# Mutating an antibody Fv against an acyl-CoA N-acyltransferase

The target is an acyl-CoA N-acyltransferase from Actinomycetes: MVGALAYRVGADGLEVVSLVAATPGGGVGTALLEAATTTAGEAGLARVWLITSNDNLRALRFYQRRGLRLVGVDRGAVDRARRLKPEIPLVGEDGIPLHDELVLELRTDVDG

The starting Fv, numbered sequentially along each chain, is: VH: EVQLVESGGGLVQPGKSLKLSCEASGFTFDKYAMHWVRQAPGRGLESVAYIIGKLGERKYADAVKGRFTVSRDNAKNLLFLQMNILKSEDTAMYYCARMGTRRSYWGQGTMVTVSS VL: DIQMTQSPSSLPASLGDRVTINCQASQDVGSRVNWYQQKPGKAPKLLIYYASSLADGVPSRFSGSGSGRDSSFTISSLESEDIGSYYCQQSYSDPYTFGPGTKLEIK

All structures and effects on binding described here come from computational prediction, not from laboratory measurement.

## 1. Heavy A33S/T101H

Heavy A33 in CDR-H1 rests against target A11, and heavy T101 in CDR-H3 hydrogen-bonds to target R47. What does A33S/T101H do?

The pair is predicted to impair binding severely. No reliable pose emerges, and neither mutation can be blamed alone. The starting design remains the baseline.

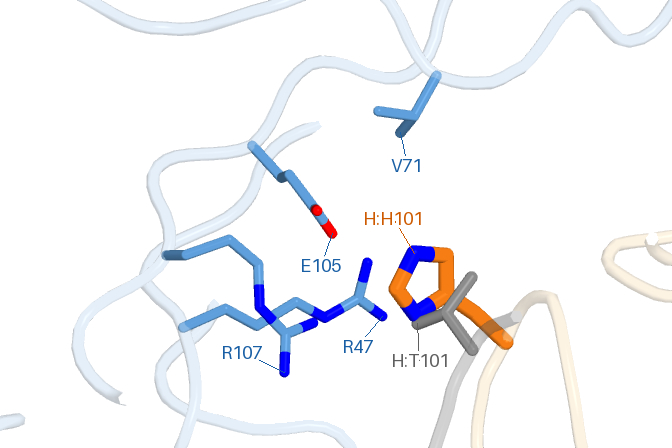
Heavy T101H near target R47, V71 and E105, with the old side chain gray, the new one orange and target residues blue. Each close-up shows one of several predicted models, with close polar atoms joined by dashes; the text goes by what most predictions agree on, which may be fewer bonds.

## 2. Heavy G100L/T101H

Heavy G100 has no stable target contact, while its neighbor T101 bonds to target R47. How does G100L/T101H fare?

The calculation favors this candidate, which becomes the baseline. Heavy L100 packs against target D12, heavy H101 meets target V71, and heavy T28 gains a backbone hydrogen bond to target D111. The larger side chains probably fill unused space, though their contributions are not separated.

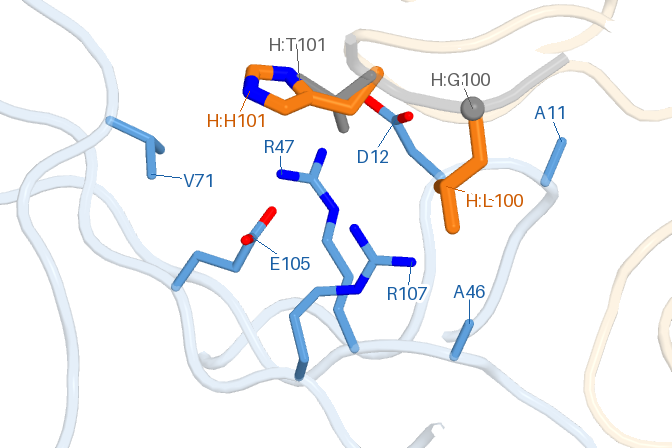
Heavy G100L/T101H with target D12, R47 and V71.

## 3. Heavy L100S

Heavy L100 now lies against target D12. What happens with the small, polar replacement L100S?

Affinity is expected to fall sharply. The complex cannot be modelled with confidence, suggesting that leucine's nonpolar bulk helps seat CDR-H3.

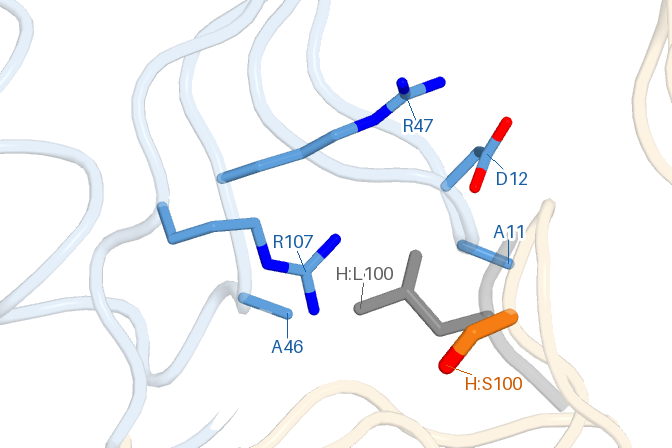
Heavy L100S beside target A11, D12 and R47.

## 4. Heavy L100I

Isoleucine matches the size of the leucine touching target D12. How does heavy L100I compare?

It is computed to be highly unfavorable. Heavy I100 contacts target R47 instead. Heavy H101 and R102 gain polar contacts with target E105, but packing is lost between heavy H101 and target V71, and between light Y50 and target V73. Branching nearer the backbone may shift the loop, so shape seems to matter alongside size.

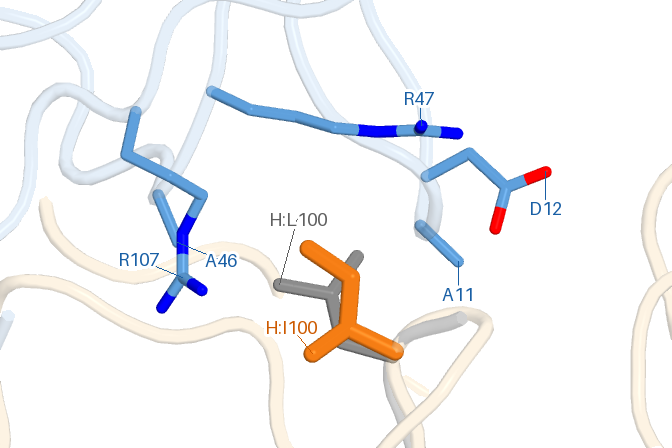
Heavy L100I among target D12, A46 and R47.

## 5. Heavy G53P

Heavy G53 in CDR-H2 shares a backbone hydrogen bond with target G44. What follows from G53P?

The calculation strongly disfavors it and yields no dependable pose. Proline lacks an amide hydrogen and restricts the backbone, either of which could disrupt this pairing.

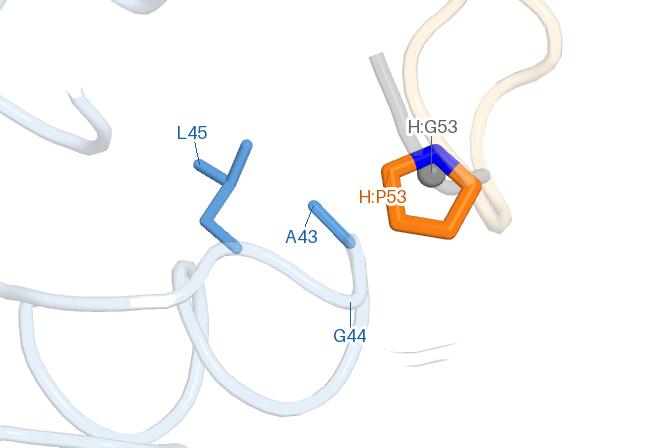
Heavy G53P alongside target A43, G44 and L45.

## 6. Heavy E57R and light G30A

Heavy E57 leans on target V9, while light G30 grazes target D74 and R80. What comes of combining heavy E57R with light G30A?

The combination is expected to reduce affinity greatly, and its placement is uncertain. Either the charge reversal or the added methyl group could be responsible.

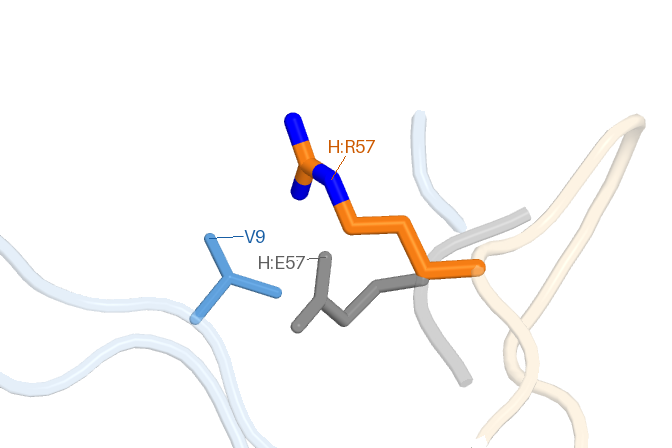
Heavy E57R next to target V9.

## 7. Heavy G53T and light D94E

Heavy G53 and light D94 hydrogen-bond to the target backbone at G44 and A11, respectively. How do heavy G53T and light D94E perform together?

Binding is predicted to be badly impaired, with no convincing pose. Threonine may crowd the backbone pairing, or the longer glutamate may overshoot its partner.

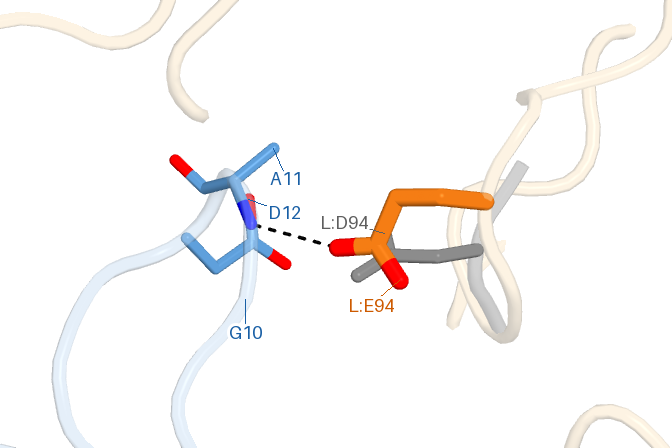
Light D94E by target G10, A11 and D12.

## 8. Light D28W

Light D28 in CDR-L1 packs and forms a salt bridge with target R80, but also sits near the like-charged target D74. What is the net effect of D28W?

This mutation is heavily disfavored by the calculation, and its contacts are unresolved. Losing the salt bridge and adding a bulky ring probably outweigh any relief from repulsion.

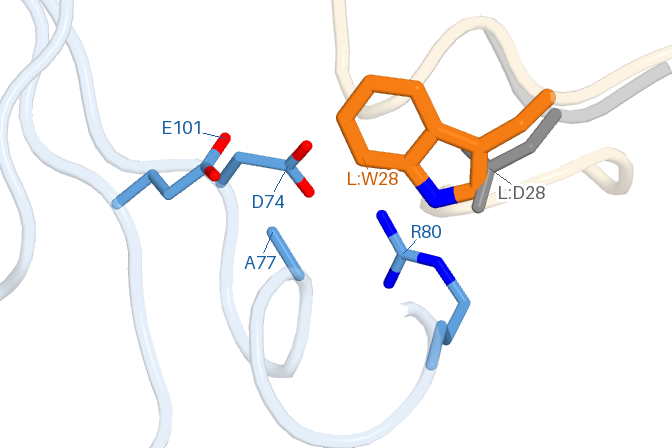
Light D28W overlaid on the baseline pose, near target D74 and R80.

## 9. Heavy I52W

Heavy I52 nestles against target G10 and L45. How does the larger hydrophobic side chain of I52W fare?

A steep drop in affinity is expected. The model finds no trustworthy arrangement, perhaps because tryptophan cannot fit between these two target loops.

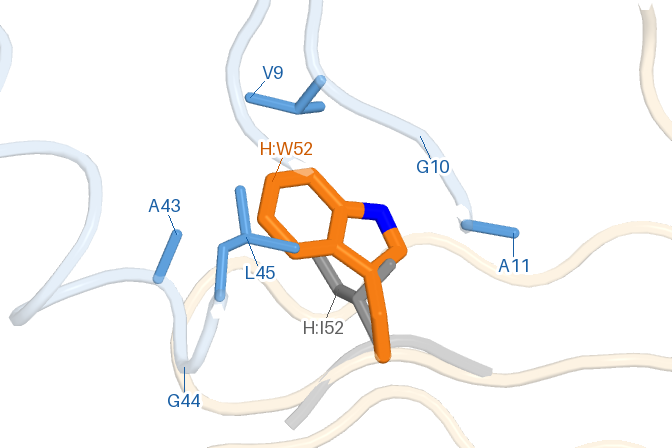
Heavy I52W overlaid on the baseline pose, with target G10 and L45.

## 10. Heavy D30L/Y32R

Heavy D30 only brushes target G44, whereas heavy Y32 contacts target A46, D109 and D111 and hydrogen-bonds to D109. What does D30L/Y32R bring?

The pair is computed to be very unfavorable and has no well-defined pose. Despite the nearby acidic residues, arginine may be a poor substitute for tyrosine's ring, although D30L could also contribute.

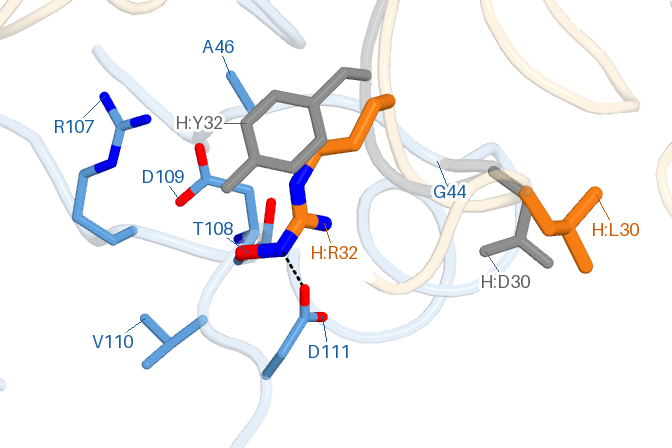
Heavy D30L/Y32R with target G44, A46, D109 and D111.

## 11. Light R32V/D94V

Light R32 lies against target W49, and light D94 bonds to the backbone of target A11. What if R32V/D94V makes both nonpolar?

This candidate is predicted to impair binding greatly, leaving the docking uncertain. Valine has neither arginine's reach nor aspartate's hydrogen-bonding side chain, and either loss might matter.

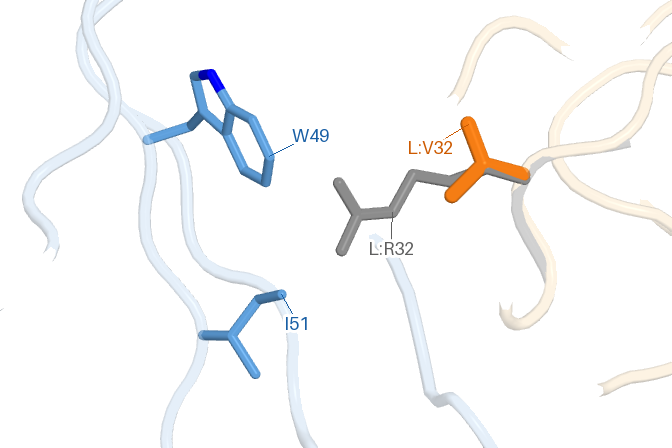
Light R32V overlaid on the baseline pose, beside target W49 and I51.

## 12. Light S31I

In the baseline, light S31 hydrogen-bonds to target D74. What results when S31I removes its hydroxyl?

The mutation is expected to enhance affinity and joins heavy G100L/T101H in the baseline. Light I31 packs along target G72, V73 and D74, and covering this strand plausibly repays the lost bond.

Nearby contacts also shift. Light Y50 moves from target G72 to V71 and hydrogen-bonds to target R47. Heavy H101 trades target V71 for a hydrogen bond to target E105. Light D28 loses its packing with target R80 but keeps the salt bridge.

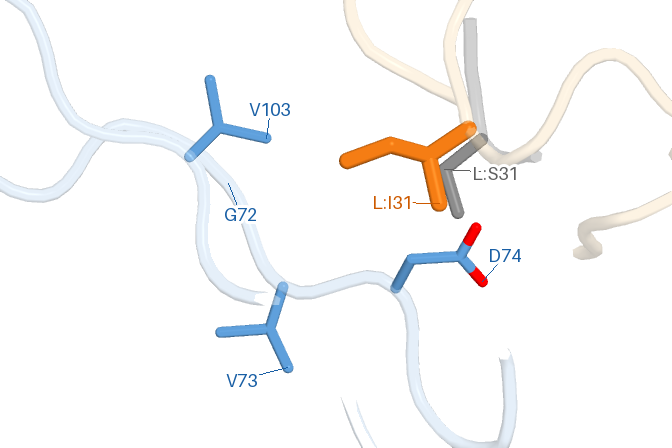
Light S31I with target G72, V73 and D74.

## 13. Heavy K31N and light D94M

Heavy K31 pairs backbones with target A46 and touches target D109, while light D94 bonds to target A11. What do heavy K31N and light D94M do together?

The calculation disfavors them by a wide margin, without settling on a pose. Methionine cannot reproduce aspartate's hydrogen bond, and asparagine removes a positive charge near target D109; either may be costly.

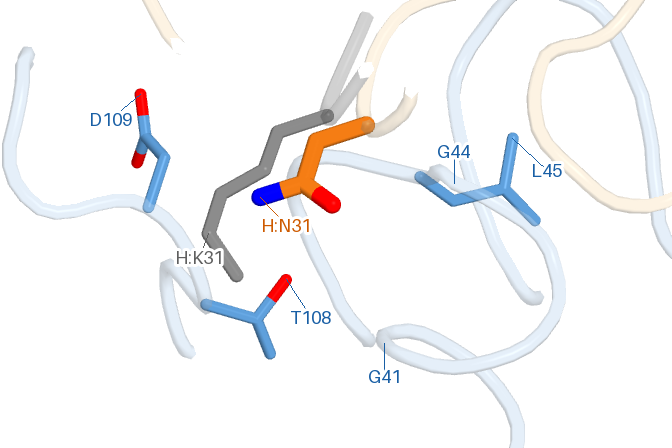
Heavy K31N overlaid on the baseline pose, near target L45 and D109.

## 14. Heavy R58K/M99Q

Heavy R58 makes no lasting target contact, and heavy M99 just skims target A11. Where does R58K/M99Q land?

Predicted binding is essentially unchanged, so the baseline stays. Heavy K58 remains unengaged and heavy Q99 still skims target A11, suggesting that both positions are peripheral.

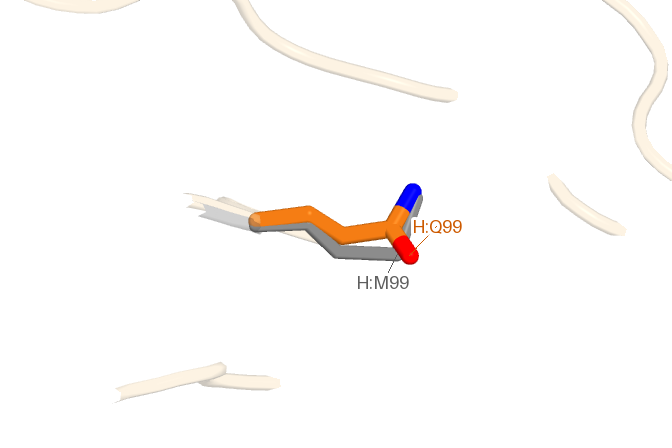
Heavy M99Q, with no target residue close enough to draw.

## 15. Heavy A33S/M99Q

Heavy A33 sits against target A11, which heavy M99 hardly reaches. What is the effect of A33S/M99Q?

The pair is computed to be unfavorable. Heavy S33 still meets target A11, and heavy Q99 has no stable contact. Heavy I52 shifts from target L45 to G10 and A11, heavy Y32 replaces heavy G53 in bonding to target G44, and heavy K54 stops packing against target A43. Serine's hydroxyl may be displacing the neighboring CDR-H2.

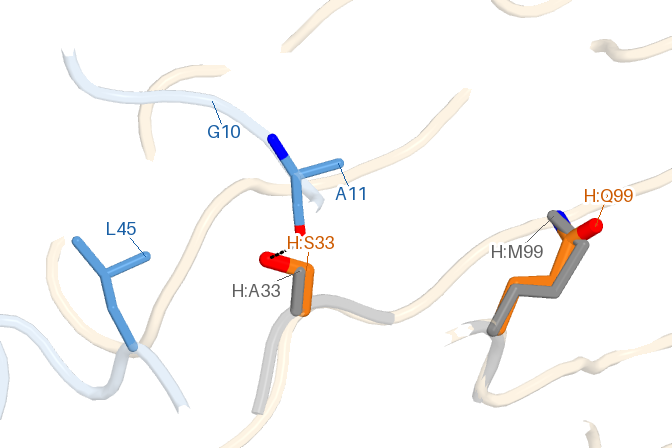
Heavy A33S/M99Q with target G10, A11 and L45.

## 16. Heavy M99Q

Given heavy M99's marginal contact with target A11, what does M99Q do alone?

The calculation finds it about neutral, and the baseline is kept. Heavy Q99 has no persistent target contact. This points to A33S as the likely liability in the previous candidate.

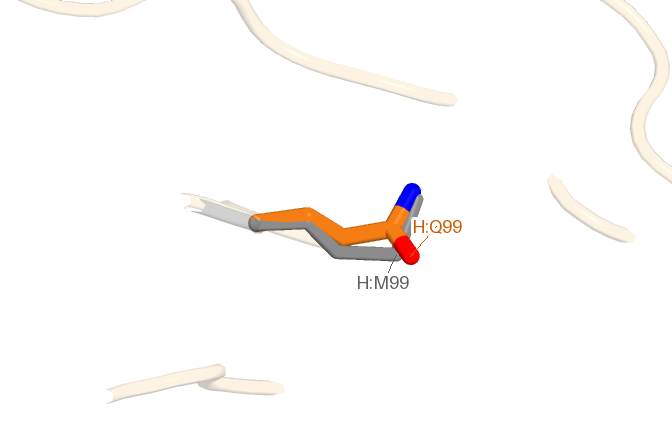
Heavy M99Q alone, with no target residue within drawing range.

## What the target wants from a binder

The best design carries heavy G100L/T101H and light S31I, and is predicted to bind far better than the start: VH: EVQLVESGGGLVQPGKSLKLSCEASGFTFDKYAMHWVRQAPGRGLESVAYIIGKLGERKYADAVKGRFTVSRDNAKNLLFLQMNILKSEDTAMYYCARMLHRRSYWGQGTMVTVSS VL: DIQMTQSPSSLPASLGDRVTINCQASQDVGIRVNWYQQKPGKAPKLLIYYASSLADGVPSRFSGSGSGRDSSFTISSLESEDIGSYYCQQSYSDPYTFGPGTKLEIK

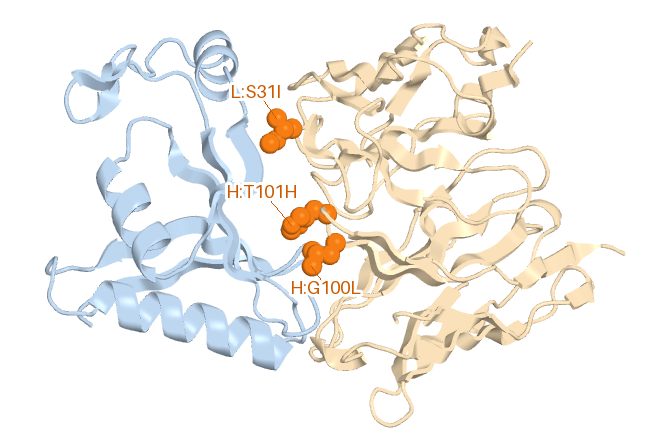
The final complex, with the target pale blue, the binder pale orange and the side chains of heavy G100L/T101H and light S31I as orange spheres.

The predictions favor well-shaped nonpolar packing: leucine at heavy 100 against target D12, and isoleucine at light 31 along target G72 to D74. Heavy H101 and light Y50 engage target R47, while heavy H101 and R102 give target E105 polar and positively charged partners.

They also favor keeping the close fit around target A11 and A43 to A46. That means a small alanine at heavy 33, a medium-sized isoleucine at heavy 52 and glycine at heavy 53, with backbone hydrogen bonds from heavy 31 and 53 to 55. An acidic light 28 suits target R80. Aromatic heavy Y32, long light R32 and hydrogen-bonding light D94 also look worth retaining, though each is tested only in paired mutations.

The calculations argue against serine or isoleucine at heavy 100, proline at heavy 53, tryptophan at heavy 52 or light 28, and probably serine at heavy 33. The mild changes tested at heavy 58 and 99 make little predicted difference.